The starting design is an 82-residue minibinder that lays its strands against a mostly helical patch on 2-amino-4-hydroxy-6-hydroxymethyldihydropteridine pyrophosphokinase, a folate-pathway enzyme, here from the PVC group. Every structure and binding effect described is a computed prediction, and nothing has been measured.

Target sequence: MEAILGLGSNLGDRLGNLKRARRLLRQACGTHESAASPIYETEPVGVQPRYAGIYFLNAVMAFRSRFSSAQWLAAIRWVEEQLGRRRGSERNAPRTIDVDLLLYGDQVIHNKELTVPHPRLKERLFVLKPLADIRPELKLPGMSRSVSELLREMEPLRGIHLFATEWEPE

Starting binder: MKLYSNRSPEPIEITLEEAKKFAAELLKEFKGRVKLDPDDILDLDEDELDKGRVYGIQVEDPDAEDEEEEIENSVFYYIMVD

Structure prediction before any mutation:
Amino acid sequence: MEAILGLGSNLGDRLGNLKRARRLLRQACGTHESAASPIYETEPVGVQPRYAGIYFLNAVMAFRSRFSSAQWLAAIRWVEEQLGRRRGSERNAPRTIDVDLLLYGDQVIHNKELTVPHPRLKERLFVLKPLADIRPELKLPGMSRSVSELLREMEPLRGIHLFATEWEPE
Amino acid sequence: MKLYSNRSPEPIEITLEEAKKFAAELLKEFKGRVKLDPDDILDLDEDELDKGRVYGIQVEDPDAEDEEEEIENSVFYYIMVD
Repeated sequence: MEAILGLGSNLGDRLGNLKRARRLLRQACGTHESAASPIYETEPVGVQPRYAGIYFLNAVMAFRSRFSSAQWLAAIRWVEEQLGRRRGSERNAPRTIDVDLLLYGDQVIHNKELTVPHPRLKERLFVLKPLADIRPELKLPGMSRSVSELLREMEPLRGIHLFATEWEPE
Repeated sequence: MKLYSNRSPEPIEITLEEAKKFAAELLKEFKGRVKLDPDDILDLDEDELDKGRVYGIQVEDPDAEDEEEEIENSVFYYIMVD
């Protein structure tokens, strides 16, 4: 089963956080990395006005494994913990890295722990652009149009620019 | 606590004592092939169980020819404090 993961960082050494997450995902998720997108710098979506100038670095990765979706969730949480230790303050608990399970084959999953695909995924440029770079012909579950076709309907693209075409795990 | 494994489609509910026994049995059976956090699990106390913490255990394939084969052939377990 192929899993598609979204990676994002808006705190600290954003590029280094993505590189370290890539290394940990390759090592610890029992999987073969099948693709990694370029990195894009993106404007935050749905944030309070005081955070509107804090830009993300985003990328998308693909992995093949025998992991169930529940194992992916646990492995992702493990990677996030290795990179950004949890603290007890919600108000003051910034995250150096976010890793999300965006797609798990063609499955639709909706439970307390996990919603896959994310319900607003088809509207999020910071996912669609890097996803189109690695899987342009992919069709989201229940959709007839490919990722590249969805992306074309969003042109001209705003609030996103290429940051790095190639990057290595660290 | 819940135990996540690629050998079961669903996580298994376990106690701290069961998690320690599981880690200890893997270390005894597979010795130096056990990686990630098995010792961290053995050192846990009940008052150290922070909700959301995740511990990993990897059992390596000693016959793997490269890093990608080693990762692909390894068995992974995750234990989550819930």

In the middle of the interface, binder residues Y4, V54, F76, Y78 and M80 cover a largely nonpolar surface that includes the target's A28, F67, A70, A74, A75 and W78. Binder L36 and D37 reach that tryptophan from a loop. Around the edges, binder N6 meets target Q71, binder R53 pairs with target E81, and the binder's third helix lies along the target's G30–H32 loop. Each mutant is built on the incumbent, the best design so far, and compared with it.

The first mutant is L36E, at a loop leucine that rests against target W78. It ranks worse. The glutamate still reaches the ring, but the neighbouring binder D37 loses its hydrogen bond there. A carboxylate is probably a poorer partner than leucine for an aromatic surface.

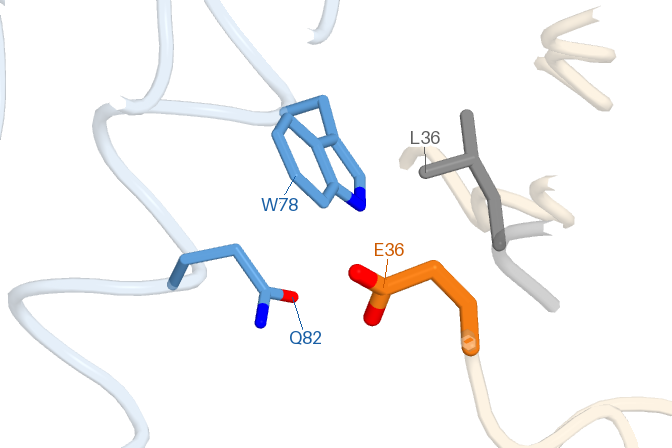
L36E beside target W78 and Q82, with the old side chain in gray, the new one in orange and target residues in blue. These views use one predicted model apiece and draw its polar contacts as dashes; some don't hold up in repeat predictions, and the text doesn't count them.

Next door, D37G removes the aspartate that hydrogen-bonds to target W78. This is expected to hurt. Glycine makes no lasting contact, the pose shifts, and binder L36 comes off the tryptophan too. The added flexibility may loosen the whole loop.

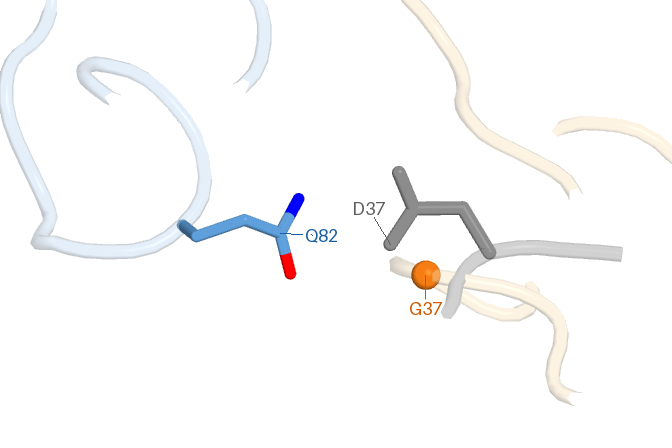
D37G near target Q82, with the old binder laid onto the new pose.

S5F puts a large ring on the first strand, where serine only grazes target Q71. The mutant ranks far worse, and its position on the target becomes uncertain. There may simply be no room for phenylalanine.

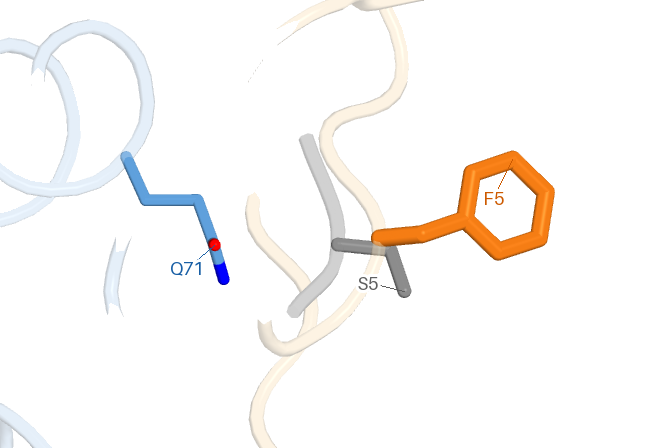
S5F near target Q71, with the mutant laid onto the incumbent's pose.

In the third helix, E72P replaces a glutamate that brushes target G30 and H32. It is expected to hurt badly. Proline holds no contact, binder E68 stops lying against target H32, and binder I71 leaves target G30 and T31. Proline lacks the backbone NH that helices rely on, so it plausibly distorts the segment carrying those neighbours.

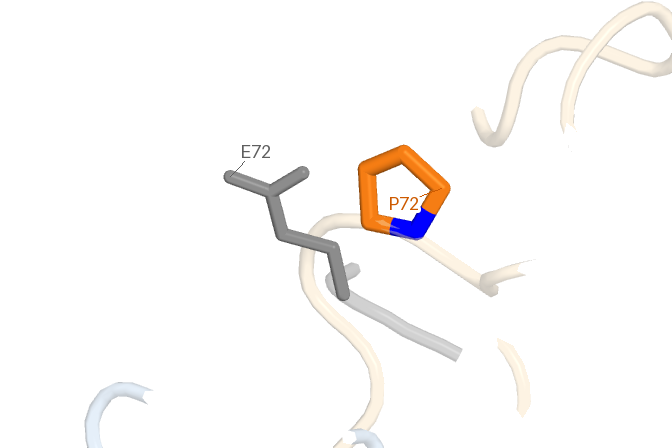
E72P with the old binder laid onto the new pose and no target residue near enough to draw.

D37E/R53V lengthens the aspartate bonded to target W78 and replaces the arginine that forms a salt bridge with target E81. The pair ranks far worse and has no dependable placement. Disturbing both polar links may be too much, though the blame cannot be divided.

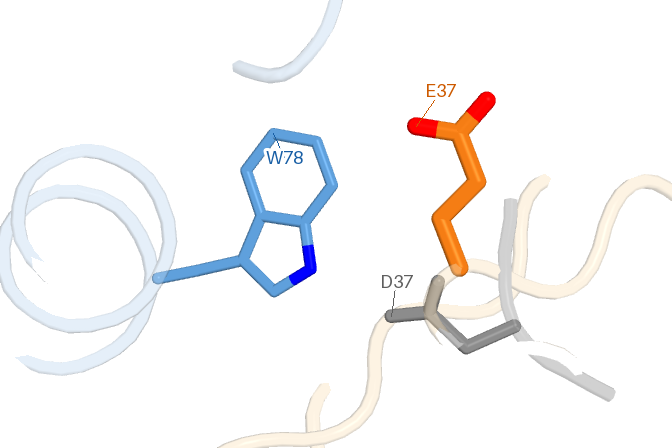
D37E near target W78, with the mutant laid onto the incumbent's pose.

Y78L changes the middle of the fourth strand, where the binder's tyrosine touches target F67, A74, A75 and W78 and hydrogen-bonds to the backbone of target A28. This one ranks better and becomes the incumbent. Leucine keeps the contacts with A74, A75 and W78 and gives up the rest. Elsewhere, binder Q58 bonds to target Q27, binder N6 settles against target F67, and binder S8 takes over its backbone hydrogen bond to target Q71, while binder D37 loses its bond to the tryptophan. A compact nonpolar side chain seems to let the surfaces fit more comfortably, even at the price of the tyrosine's hydrogen bond.

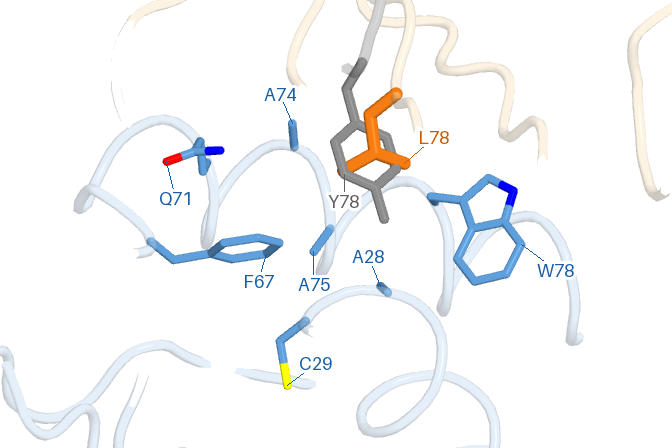
Y78L among target A28, C29, F67, Q71, A74, A75 and W78.

With Y78L carried forward, N6F swaps the loop asparagine now lying against target F67. The result ranks far worse, with no reliable binding position. Pairing aromatic rings can be favorable, but this corner may be too tight for another.

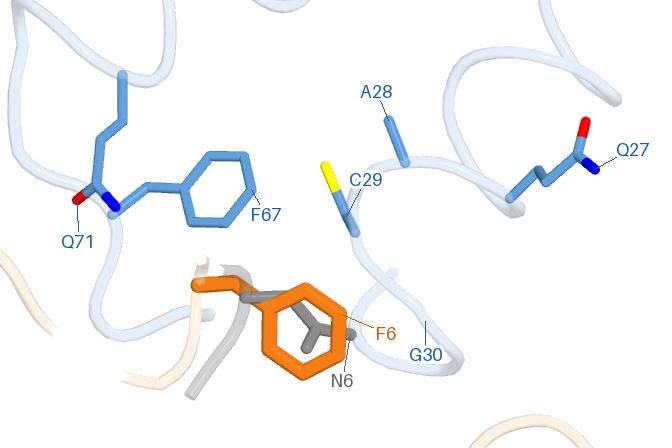
N6F with target Q27, A28, C29, G30, F67 and Q71.

I71E puts a charge on the third helix, where the binder's isoleucine covers target R26, G30, T31 and H32. It is expected to hurt. The glutamate forms a salt bridge with R26 but abandons the loop residues, and binder E68 no longer lies against target H32. An exposed ion pair apparently does not repay the lost packing.

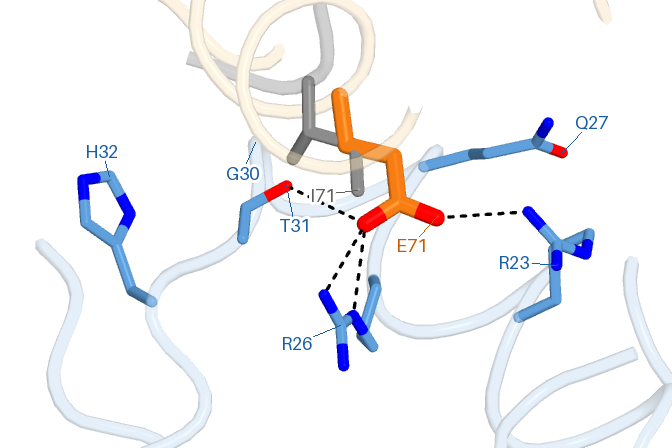
I71E alongside target R23, R26, Q27, G30, T31 and H32.

N6L/Y55F alters both the asparagine against target F67 and a third-strand tyrosine that only skims target W78. Together they rank far worse. The leucine makes a backbone hydrogen bond to target Q71 instead of touching F67, and the phenylalanine stays marginal. Binder Y4 leaves target A70 and A74, and binder S5 loses its backbone bond to Q71. That displacement of the first strand may be the cost, but neither mutation is isolated.

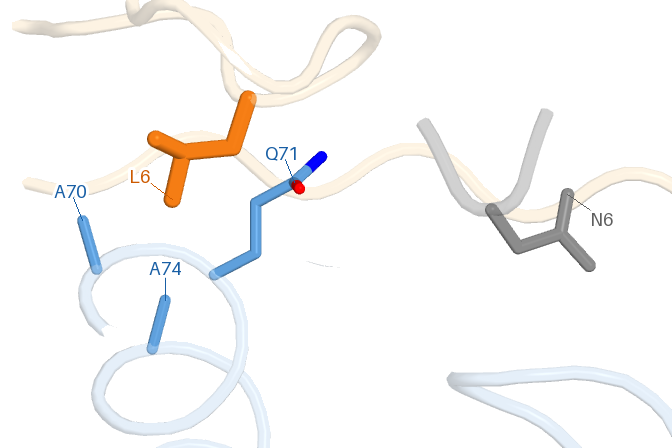
N6L near target A70, Q71 and A74, with the old binder laid onto the new pose.

F76L trims a fourth-strand phenylalanine that sits against target Q27, A28 and W78. A large penalty is expected. Leucine touches the same residues, although binder L36 slips off the tryptophan. The broad, flat ring probably fills this space better, so a swap from aromatic to leucine can go either way along one strand.

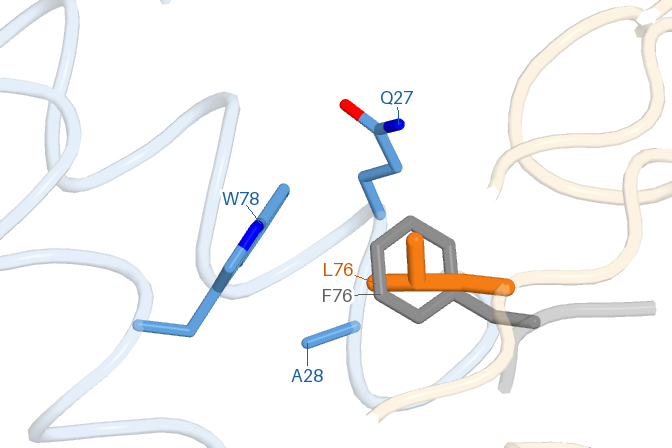
F76L against target Q27, A28 and W78.

N6Y/L78R replaces the asparagine by target F67 and the leucine over target A74, A75 and W78. The mutant ranks far worse and cannot be placed with any certainty. Burying arginine on a nonpolar patch should be costly, and tyrosine resembles the phenylalanine already tried at binder position 6, so either could be responsible.

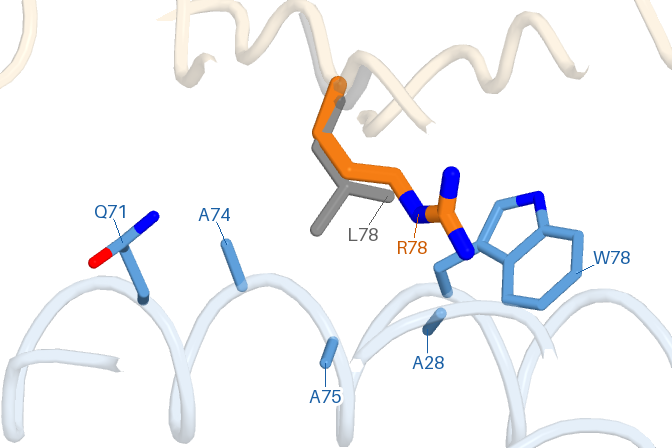
L78R by target A28, Q71, A74, A75 and W78, with the mutant laid onto the incumbent's pose.

G56L adds a side chain to the third strand, where glycine makes only glancing contact with target W78. It too is expected to hurt badly, and no trustworthy pose emerges. The absence of a side chain may be what leaves room for the tryptophan.

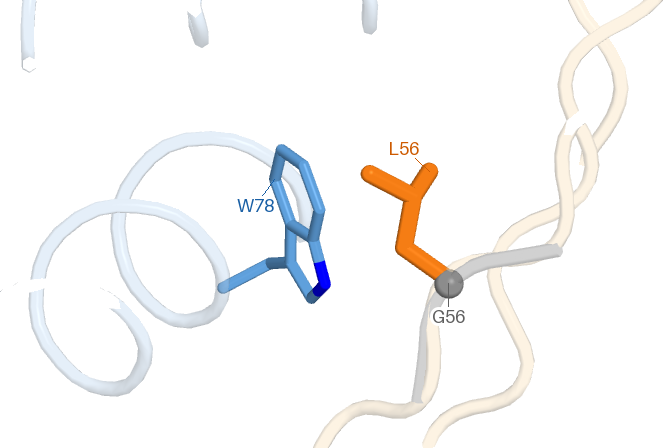
G56L near target W78, with the mutant laid onto the incumbent's pose.

Y55R changes the adjacent tyrosine, itself only just in reach of target W78. This ranks far worse. Arginine is equally peripheral, and binder M80 even gains contact with target A74, so the contacts do not explain the drop.

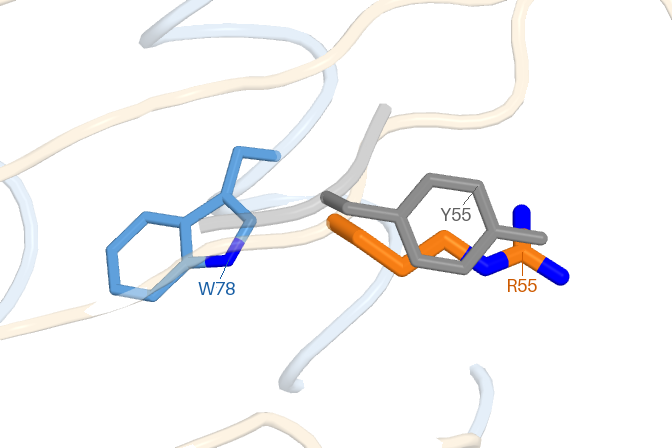
Y55R near target W78.

Y55L tries a nonpolar replacement for the same lightly touching tyrosine. Again the mutant ranks far worse. Leucine hardly meets target W78, and binder R53 loses its salt bridge to target E81. Since charged and nonpolar replacements both fare poorly, the tyrosine may support the binder's own fold.

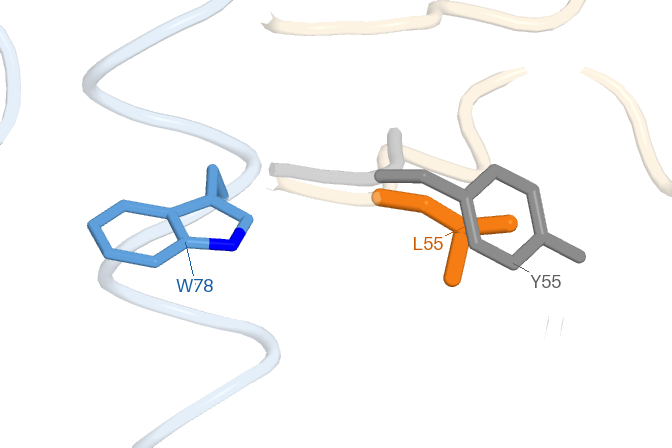
Y55L near target W78.

V54F enlarges a valine that nestles against target R77 and W78 and bonds through its backbone to target E81. It is expected to hurt greatly, and the complex has no convincing arrangement. Valine suits a strand and already reaches the target helix, so a ring likely crowds it.

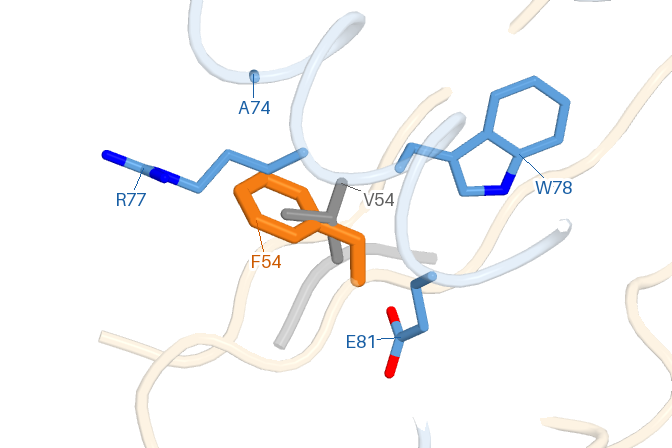
V54F with target A74, R77, W78 and E81.

D43E/R53D combines a change in the second helix, at a residue with no regular target contact, with reversal of the charge paired to target E81. The combination ranks worse. Binder E43 stays off the target, while binder D53 finds a salt bridge to target R91 but sits close to the like-charged E81. Binder L36 also leaves target W78. Repulsion may outweigh the new polar links, including one from binder K51 to target E113, though neither mutation is tested alone.

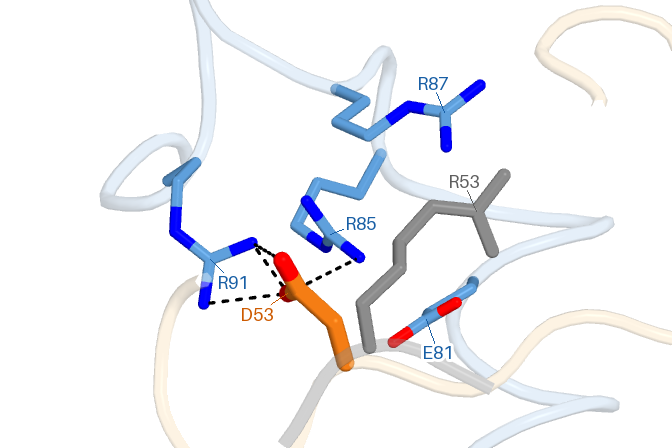
R53D with target E81, R85, R87 and R91.

R7K/P38Q changes a loop arginine and a second-helix proline, neither in sustained contact with the target. The mutant ranks better and takes over as incumbent. The new residues also stay off the target, but binder D37 now hydrogen-bonds to target W78 and Q82. Meanwhile binder V54 loses its backbone bond to target E81, and binder K51 comes near the like-charged target K112. Replacing proline might let the adjacent aspartate settle, but D43E/R53D shows the same D37 bonds, so the cause is uncertain and the credit stays with the pair.

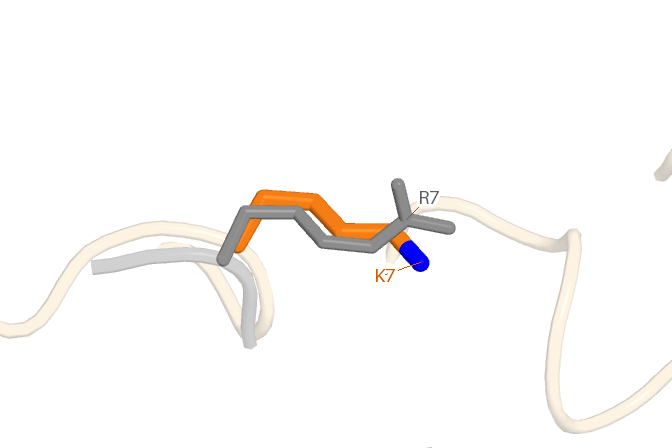
R7K, with no target residue near enough to draw.

That makes R7K/P38Q/Y78L the best design overall. It ranks far better than the start, and its interface is predicted with confidence.

Final binder: MKLYSNKSPEPIEITLEEAKKFAAELLKEFKGRVKLDQDDILDLDEDELDKGRVYGIQVEDPDAEDEEEEIENSVFYLIMVD

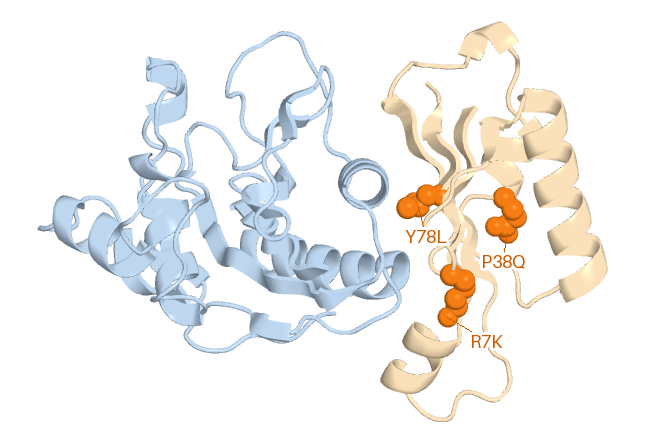
The final complex, with the target in pale blue, the binder in pale orange and the side chains that differ from the start as orange spheres.

The predictions favor a close, nonpolar fit over the target's A74, A75 and W78, with side-chain size chosen position by position. On the binder, that means leucine at 78, an aromatic ring at 76, a compact valine at 54 and glycine at 56. Binder L36 covers more of the tryptophan, Y4 covers target A70 and A74, and I71 provides a nonpolar contact with the target's G30–T31 loop.

At the rim, the predictions favor polar partners: binder D37 for target W78 and Q82, a positive residue at binder 53 for target E81, and binder Q58 for target Q27. Small polar residues at binder 5 and 6 suit the area around target F67 and Q71, where the backbones of binder S5 and S8 supply hydrogen bonds. The changes to avoid are added bulk at binder 5, 6, 54 or 56, charge in place of the nonpolar contacts at 36, 71 and probably 78, proline at 72, and loss of Y55, which is expected to matter greatly despite hardly meeting the target.